The target, a solute-binding protein family 3/N-terminal domain-containing protein from Pseudomonas: MFQYLPLLACLLLAAPARAEQAQLQFYTEEYAPVSFLHNGIADGMASELVRALLQRLGETASIQVVPWSRGYHIVQNTPGTALFATIRNAEREPHFKWVGPIMLAQDAYYGLKGSGLKIDQPAQLHEVGPIAVPRNWFTYQELSAAGMPNLLGVTEPEQMFRMLRHGRVKLIVADNLSFYARGEAAQQVDSLGPEDVEVVYPYRSSEGYITFWPGTDDAVIRRWQAALDAMKADGSFSRIYQRWLPGAQEPR

The starting design, an 85-residue minibinder: GFFGDRDQEPAFEQFVDVLKANDSDALKDLFDEYGFNKRELDDLLYWFAIQWDKFTEEQQEILKKVFSLAGITEEEFEQALKEVK

Predicted structure:
Amino acid sequence: MFQYLPLLACLLLAAPARAEQAQLQFYTEEYAPVSFLHNGIADGMASELVRALLQRLGETASIQVVPWSRGYHIVQNTPGTALFATIRNAEREPHFKWVGPIMLAQDAYYGLKGSGLKIDQPAQLHEVGPIAVPRNWFTYQELSAAGMPNLLGVTEPEQMFRMLRHGRVKLIVADNLSFYARGEAAQQVDSLGPEDVEVVYPYRSSEGYITFWPGTDDAVIRRWQAALDAMKADGSFSRIYQRWLPGAQEPR
Amino acid sequence: GFFGDRDQEPAFEQFVDVLKANDSDALKDLFDEYGFNKRELDDLLYWFAIQWDKFTEEQQEILKKVFSLAGITEEEFEQALKEVK
């Protein structure tokens, strides 16, 4: 009997079982510092959380950084796939199974810390001079459609930050995560960190989740949710979250 | 944030409304106004590719032309269409 026949038989016997139990395939997007590609590896706060969950569950998976629309389509339609961080809303609810929340994004009107600007009612926002928002952000489109009279559209988010830092506008509209720059961007003269700004008036809060293909077994969802809940209870969630986003409010 | 998971679908519908008017210059002007970086352009490309069969042949040709002018190669466009089938 050739030594190759036992090896070939083992491979043939194992292949069907491995195919039925194939690893989960995770997808995420470029949205630093939450998720991003670093030296060919998915990195960031959410990527680190998912890796920690995989370790607790004794599982392995791949994580790919792709265009959001691509990952979104794949996970709606492909068994064994998951996506993060997905904002949860009524329209999306039936298209996925949900584990989370793992991220809190807070859009607001930001001013420089110590500006003394006080806004108690929305109408007062019209009295502060131009409010800068990048034209390609959805917040610009919402505020424009609502008829905000002092909206100033800019082409690049960096222009908005420079204008705020140099006092050319008193307010910008951004999310809290925008102020956690990394690497070379954090060293720019005109960069703004979370300690440089304050919320002057709220806009919208959104929570991000891990979303699974809708046909995923509910037992898998319960295991992943239980592991996440355990990380939140023992402080390891907060340790990862605060290392990436120092001072940020965490999702419940 | 505009791009990524946050509320991007309503923003992209503006581009569909312009496309349905069959005005390639207006669509190009809208692309130029937004000033997409490569990541944003790739995301918009896949969003249109997922919906490809909803567009007329004329609209499909307008999309190919405008994305080409924005820097998306024919190979990249065809790959996106293949991947979403």
């Amino acid at each position: 009997m050739f030594q190759y026949l036992p090896l070939l038989a083992c491979l043939l016997l194992a292949a069907p079982a491995r195919a039925e139990q194939a690893q989960l395939q995770f997808y995420t997007e470029e949205y630093a510092p939450v998720s991003f590609l670093h030296n060919g590896i998915a990195d960031g706060m959410a990527s680190e959380l998912v890796r920690a969950l995989l370790q607790r569950l004794g599982e392995t998976a791949s994580i790919q950084v792709v265009p959001w629309s691509r990952g979104y389509h794949i996970v709606q339609n492909t068994p064994g796939t998951a996506l993060f961080a997905t904002i949860r809303n009524a329209e999306r609810e039936p298209h996925f199974k949900w584990v989370g929340p793992i991220m809190l994004a807070q859009d607001a009107y930001y001013g420089l810390k110590g500006s003394g600007l006080k806004i108690d009612q929305p109408a007062q926002l019209h009295e502060v001079g131009p409010i800068a928002v990048p034209r390609n952000w959805f917040t610009y489109q919402e505020l424009s459609a609502a008829g905000m009279p002092n909206l100033l559209g800019v082409t690049e988010p960096e222009q908005m930050f420079r204008m705020l830092r140099h006092g050319r506008v008193k307010l910008i509209v951004a999310d809290n995560l925008s102020f956690y720059a990394r690497g070379e961007a954090a060293q720019q003269v005109d960069s703004l960190g979370p300690e440089d700004v304050e919320v002057v008036y709220p806009y919208r809060s959104s929570e991000g989740y891990i979303t699974f293909w809708p046909g995923t077994d509910d037992a898998v969802i319960r295991r992943w949710q239980a592991a996440l809940d355990a990380m939140k209870a023992d402080g390891s969630f907060s340790r990862i979250y605060q290392r990436w986003l120092p001072g940020a409010q965490e999702p419940r | 944030g505009f791009f990524g998971d946050r509320d991007q679908e309503p923003a992209f519908e503006q581009f569909v409304d312009v496309l349905k008017a069959n005005d390639s210059d207006a669509l190009k002007d809208l692309f130029d106004e937004y000033g997409f970086n490569k990541r944003e352009l790739d995301d918009l490309l896949y969003w249109f590719a997922i919906q490809w069969d909803k567009f007329t042949e004329e609209q499909q040709e307008i999309l190919k032309k405008v994305f080409s002018l924005a820097g998306i190669t024919e190979e990249e466009f065809e790959q996106a269409l293949k991947e979403v089938k």

Let's look first at the site. On the target, one patch runs from V66 to H73, beside E29, E30 and Y31. Nearby are A85 to I87, the charged R92 and D175, and a stretch from N136 to E142 that includes the aromatic F138. The binder begins with its N-terminal loop reaching toward target I87, R92 and D175, and its third helix lying along target P67, S69 and R70. Every structure and binding outcome here is a computational prediction rather than an observation.

We begin with D5→N, D7→Y and I50→T. Binding with these changes is predicted to worsen. Originally, binder D5 and D7 form salt bridges with target R92 and R204, while I50, in the third helix, rests against target S69 and H73. The variant cannot be placed reliably, so we can't tell which change matters. The start remains our working design.

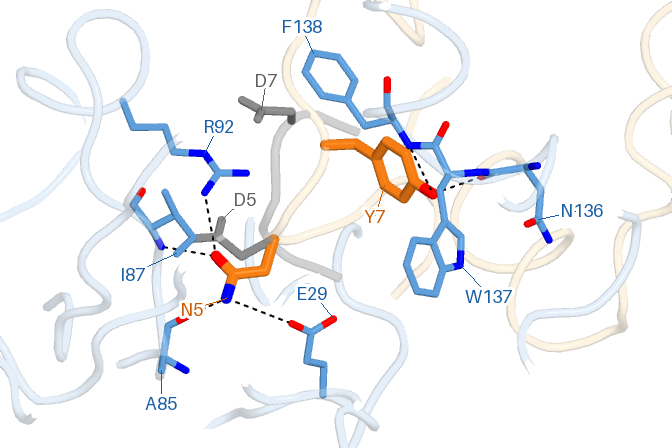
D5→N and D7→Y near target E29, I87, R92 and F138, with old side chains gray, new ones orange and target residues blue. These views use one predicted model apiece and draw its polar contacts as dashes; the discussion ignores those that don't recur across predictions.

Next come F2→L, D42→T and E83→D. Seemingly, this variant's predicted affinity is lower than the working design's. Binder F2 starts against target N136 and W137, D42 against target P67, and E83 paired with target R70. A shorter acid might struggle to reach that arginine, but there is no dependable complex to check.

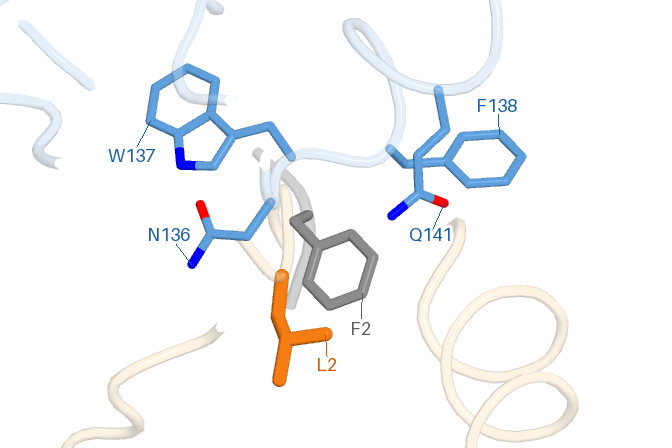
F2→L beside target N136, W137, F138 and Q141.

In the variant pairing F2→L with E9→D, the binder's modelled hold is weaker. The loop gives up an aromatic ring and shortens an acid lying near target E91. Again the placement is uncertain. Leucine at position 2 is common to both of these setbacks, though never tested alone.

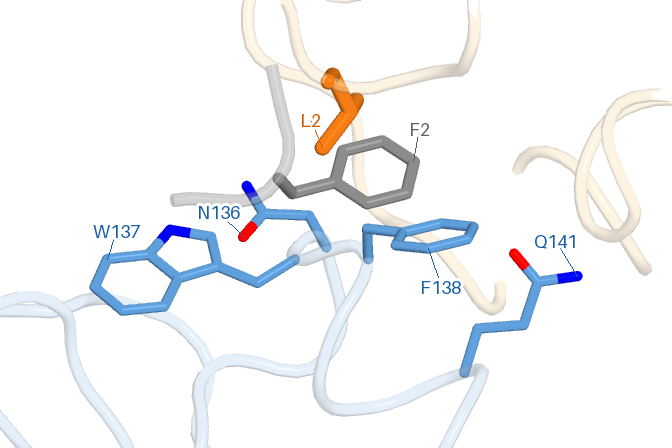
F2→L with target N136, W137 and F138.

The short version for F2→W with D5→Y: likely no change in predicted binding. Binder W2 keeps target N136 but loses W137. Y5 gives up the salt bridge to target R92, instead touching target Y31, I87 and M103 and hydrogen-bonding to D175. Gains and losses may cancel, and we keep the start.

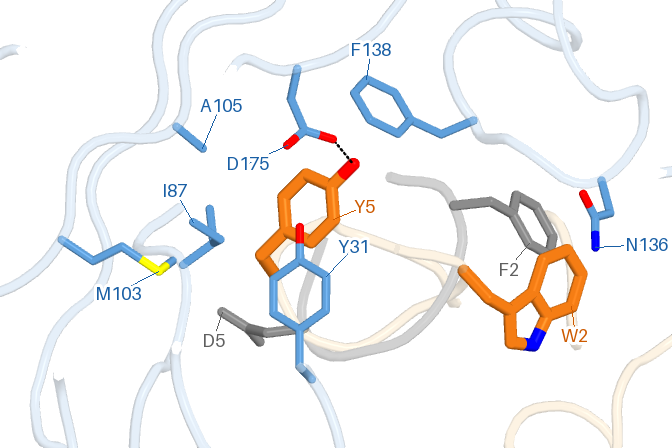
D5→Y and F2→W among target Y31, I87, M103, N136 and D175.

Binding with D7→Y and E13→K is predicted to improve. Binder D7 had a salt bridge to target R204 but also sat near the acidic E142. Tyrosine sheds both and stays against target F138. Position 13, in the first helix, makes no lasting contact either way. Both changes remove negative charge, which may suit this acidic neighborhood, though we can't divide the credit. Both enter the working design.

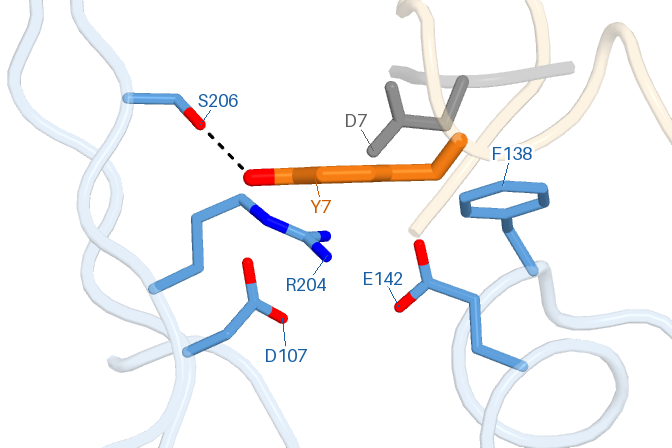
D7→Y near target F138, E142 and R204.

Now take F3→R, D5→N and E9→D. The computed affinity appears higher than the working design's. Binder D5 had by now kept only its contact with target I87. N5 hydrogen-bonds to target E29 and R92 and to the backbone of A85 and I87, and touches W68. An amide can both donate and accept, which plausibly suits these mixed charges. Binder R3 only grazes target N136, and D9 sits near the like-charged target E91. All three changes carry forward.

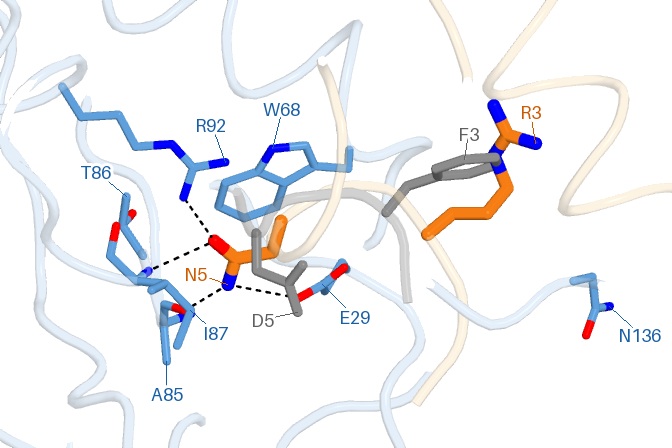
D5→N and F3→R with target E29, W68, A85, I87, R92 and N136.

With R6→I and D42→I, the binder's predicted hold is much weaker. Binder R6, in the loop, had formed salt bridges with target D107 and D175, hydrogen-bonded to Y31, and lain against I87 and F138. Isoleucine keeps none of that, and the binder shifts. Binder I42 sits more snugly against target P67, apparently without compensating.

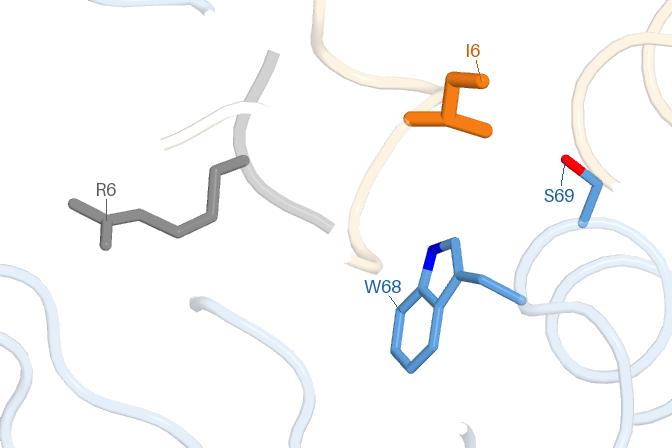
R6→I near target W68 and S69, with the old binder laid onto the new pose.

The short version for R6→I, F12→H and I50→T: likely much worse binding in the model. Binder I6 touches target F138 but offers nothing to the acids. H12 loses a faint contact with target S69, and T50 keeps target H73 while losing S69. The missing arginine is a suspect, but it has company.

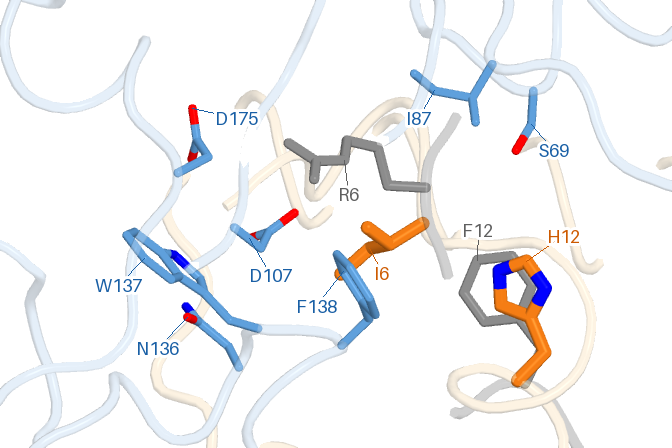
R6→I and F12→H with target S69, D107, F138 and D175.

Binding with N5→M, E40→R and E83→P is expected to worsen sharply. Methionine lacks the amide of binder N5, E40 had hydrogen-bonded to target N136, and proline removes the acid facing target R70 while straining the fifth helix. Any of these could matter, and no trustworthy structure emerges to distinguish them.

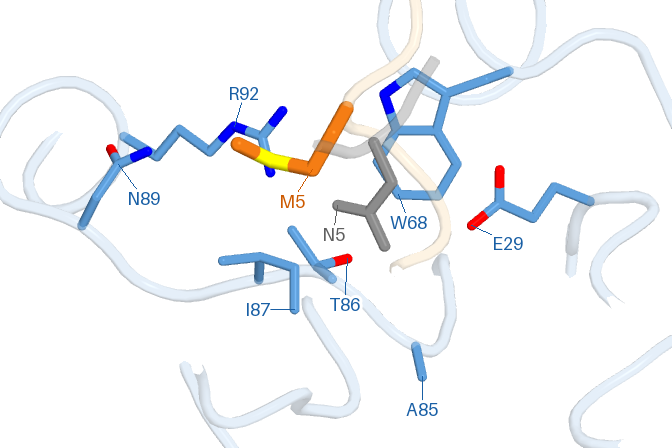
N5→M near target E29, W68, I87 and R92, with the variant laid onto the earlier design's pose.

What about R6→I alone? Its predicted affinity seems far lower than the working design's. The variant finds no reliable placement, but this change is now sufficient by itself for a large loss. I infer that a short hydrocarbon cannot replace a long, positive side chain reaching target D107 and D175.

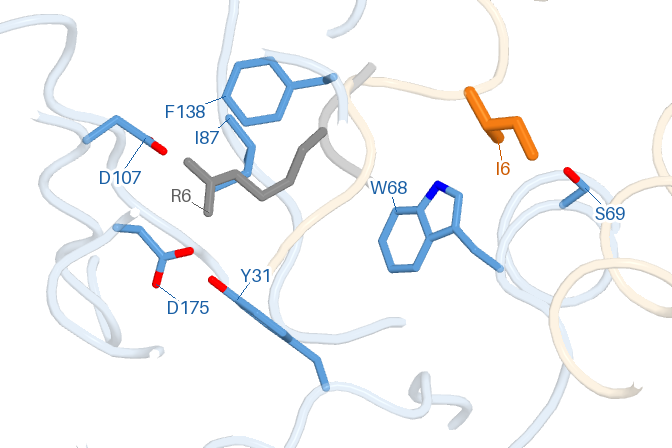
R6→I near target Y31, D107, F138 and D175, with the variant laid onto the earlier design's pose.

In the S24→A variant, the modelled hold is essentially unchanged. This position, in the binder's second helix, has no persistent target contact as either serine or alanine. The working design keeps its serine.

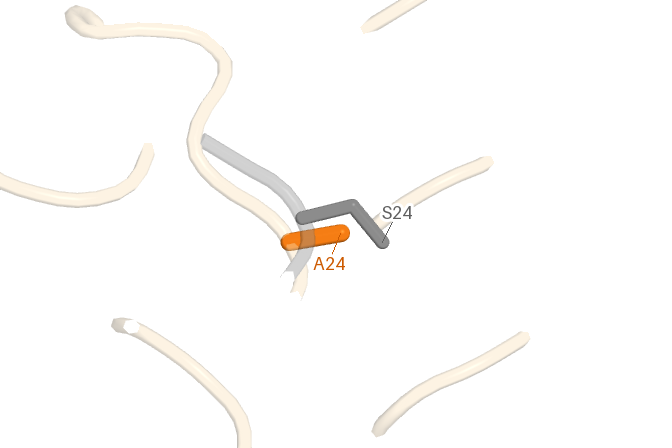
S24→A, with no target residue close enough to be drawn.

The short version for R39→Y: likely far better binding, by prediction. In the third helix, binder R39 had simply leaned on target E30. Tyrosine lies against target E30, V66 and P67, and hydrogen-bonds to the backbone of E30, V66 and W68. A flat ring tipped with a hydroxyl seems well matched to this exposed backbone. The loop adjusts too, as binder R3 and D9 meet target F138 and Y7 leaves it. Y39 joins the working design.

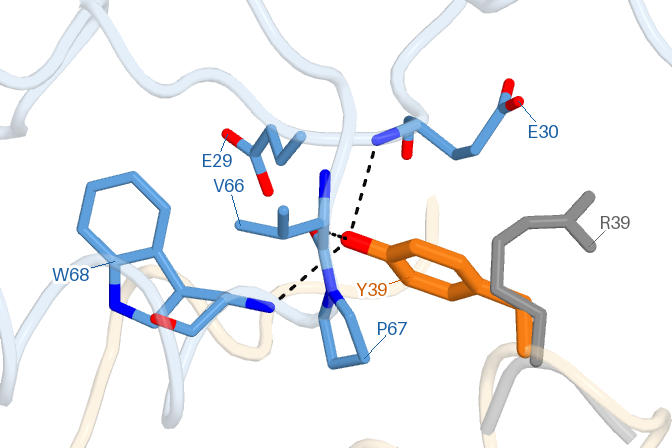
R39→Y against target E30, V66, P67 and W68.

Binding with R3→E is predicted to worsen. In the working design, binder R3 now forms a salt bridge with target D175, hydrogen-bonds to Y31 and touches F138. Glutamate goes instead to target R92, W68 and I87. The binder shifts, and its N5 loses target E29, W68 and A85. The reversed charge appears to find a new partner at its neighbor's expense.

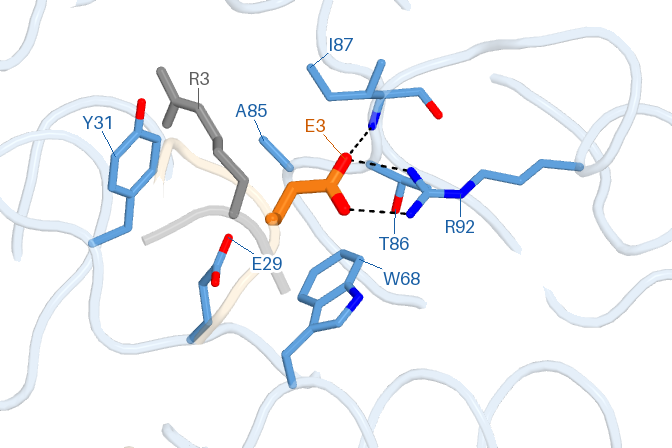
R3→E with target E29, Y31, W68, I87 and R92.

For Y46→L, the computed affinity looks far lower than the working design's. Binder Y46, in the third helix, spreads across target P67, S69 and R70, which leucine only brushes. The binder moves, and its R3, R6 and D9 leave target F138, although Y7 returns there. The broad ring probably helps seat the whole binder.

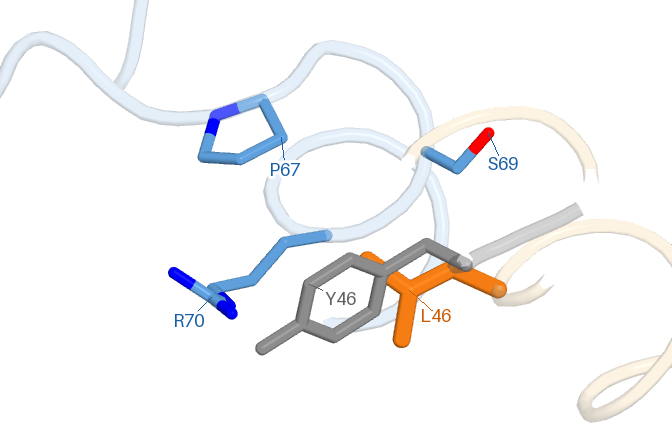
Y46→L over target P67, S69 and R70.

In the variant with R6→I and Y39→L, the predicted hold is much weaker. Binder R6 by now just touches target F138, while Y39 supplies backbone hydrogen bonds that a leucine side chain cannot. With no credible complex, and R6→I already costly in an earlier design, we can't isolate the leucine's effect.

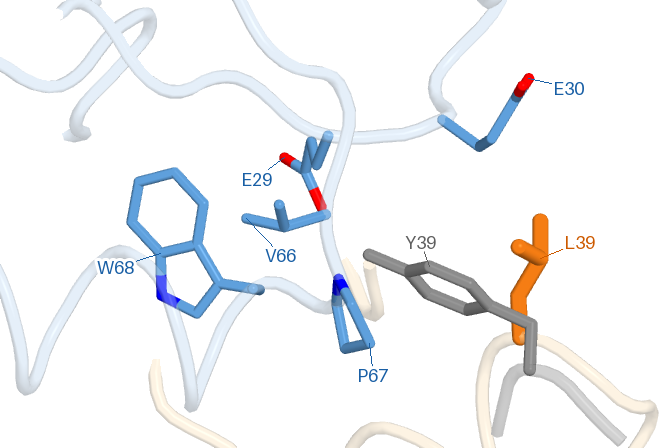
Y39→L near target E30, V66, P67 and W68.

The short version for N5→D: likely worse predicted binding. This restores the original aspartate, which forms a salt bridge with target R92 and hydrogen-bonds to W68. But it loses the bond to the target's A85 backbone and bonds to E29 only through its own backbone. Binder R3 and D9 also leave target F138. The amide's ability to donate hydrogen bonds seems worth more here than a charge.

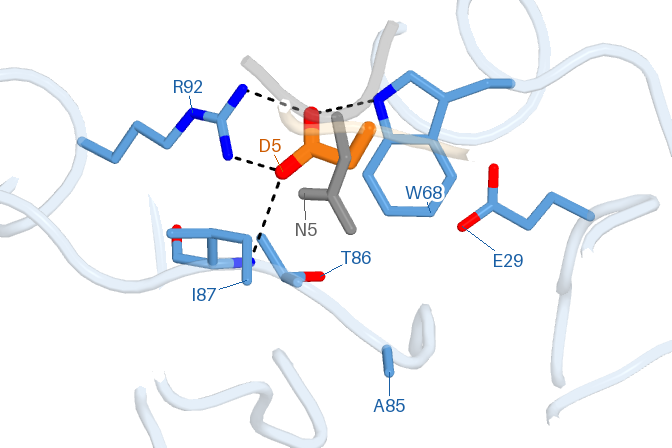
N5→D among target E29, W68, A85, I87 and R92.

Binding with N5→R and Y39→W is expected to worsen. Binder R5 abandons the asparagine's network and merely skims target Y31. W39 covers target E30, V65, V66 and P67 but lacks tyrosine's backbone hydrogen bonds. The binder shifts, and its R3 loses target D175 and F138. Either change could be responsible.

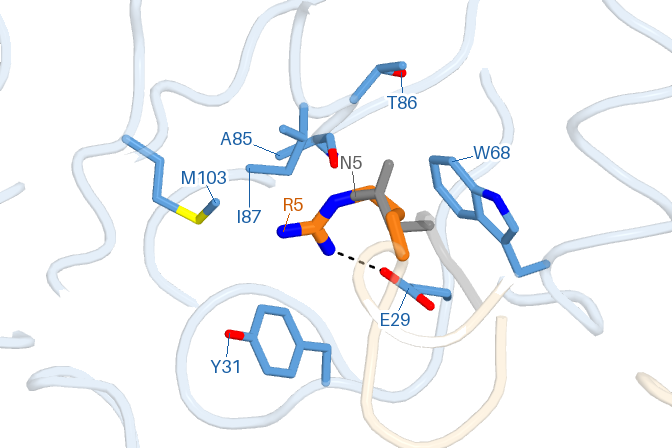
N5→R with target E29, Y31, W68 and I87.

Now consider F36→T, Y39→F and W47→Y. Seemingly, the predicted affinity is far lower than the working design's. Binder position 36 stays clear of the target, and position 47 only grazes target S69 with either ring. F39 retains contact with target E30 but loses V66, P67 and the backbone hydrogen bonds. That points to the missing hydroxyl, though the other changes could disturb the binder's fold.

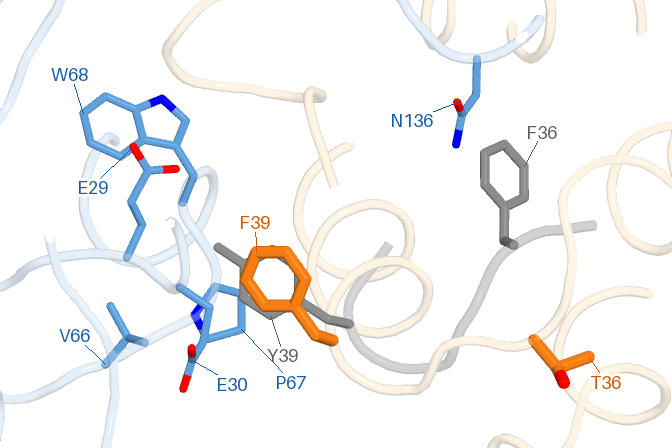
Y39→F and F36→T with target E30, V66, P67 and W68.

The best design overall carries F3→R, D5→N, D7→Y, E9→D, E13→K and R39→Y. It has a confidently modelled interface and is predicted to bind far better than the start.

Its sequence: GFRGNRYQDPAFKQFVDVLKANDSDALKDLFDEYGFNKYELDDLLYWFAIQWDKFTEEQQEILKKVFSLAGITEEEFEQALKEVK

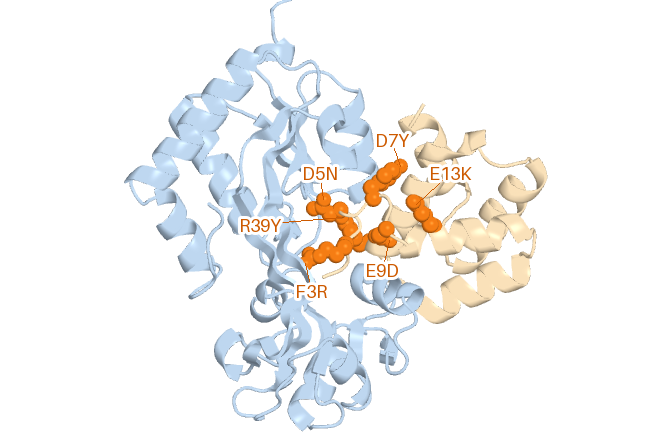
The whole final complex, with the target pale blue, the binder pale orange and side chains that differ from the start as orange spheres.

So what does this target want? Along the binder's third helix, the predictions favor tyrosine at 39, for the target backbone at E30, V66 and W68, and tyrosine at 46, to cover target P67, S69 and R70. In the binder's loop, they favor asparagine at 5, between target E29 and R92, and arginines at 3 and 6, near target D175 and F138. The final contacts alone don't explain R6's importance, since its salt bridges belong to earlier designs.

Binder Y34 and E40 also hydrogen-bond to target Q141 and N136, D43 to target S69, and V84's backbone to target H73, while binder E83 pairs with target R70. None of these is tested alone.

The predictions argue against an acid at binder position 3 or 5, isoleucine at 6 and leucine at 46. Less directly, they discourage leucine at 2 and side chains without tyrosine's hydroxyl at 39. A new salt bridge is no guarantee here: the favored side chains tend to combine close contact with hydrogen bonds that fit the surrounding groups.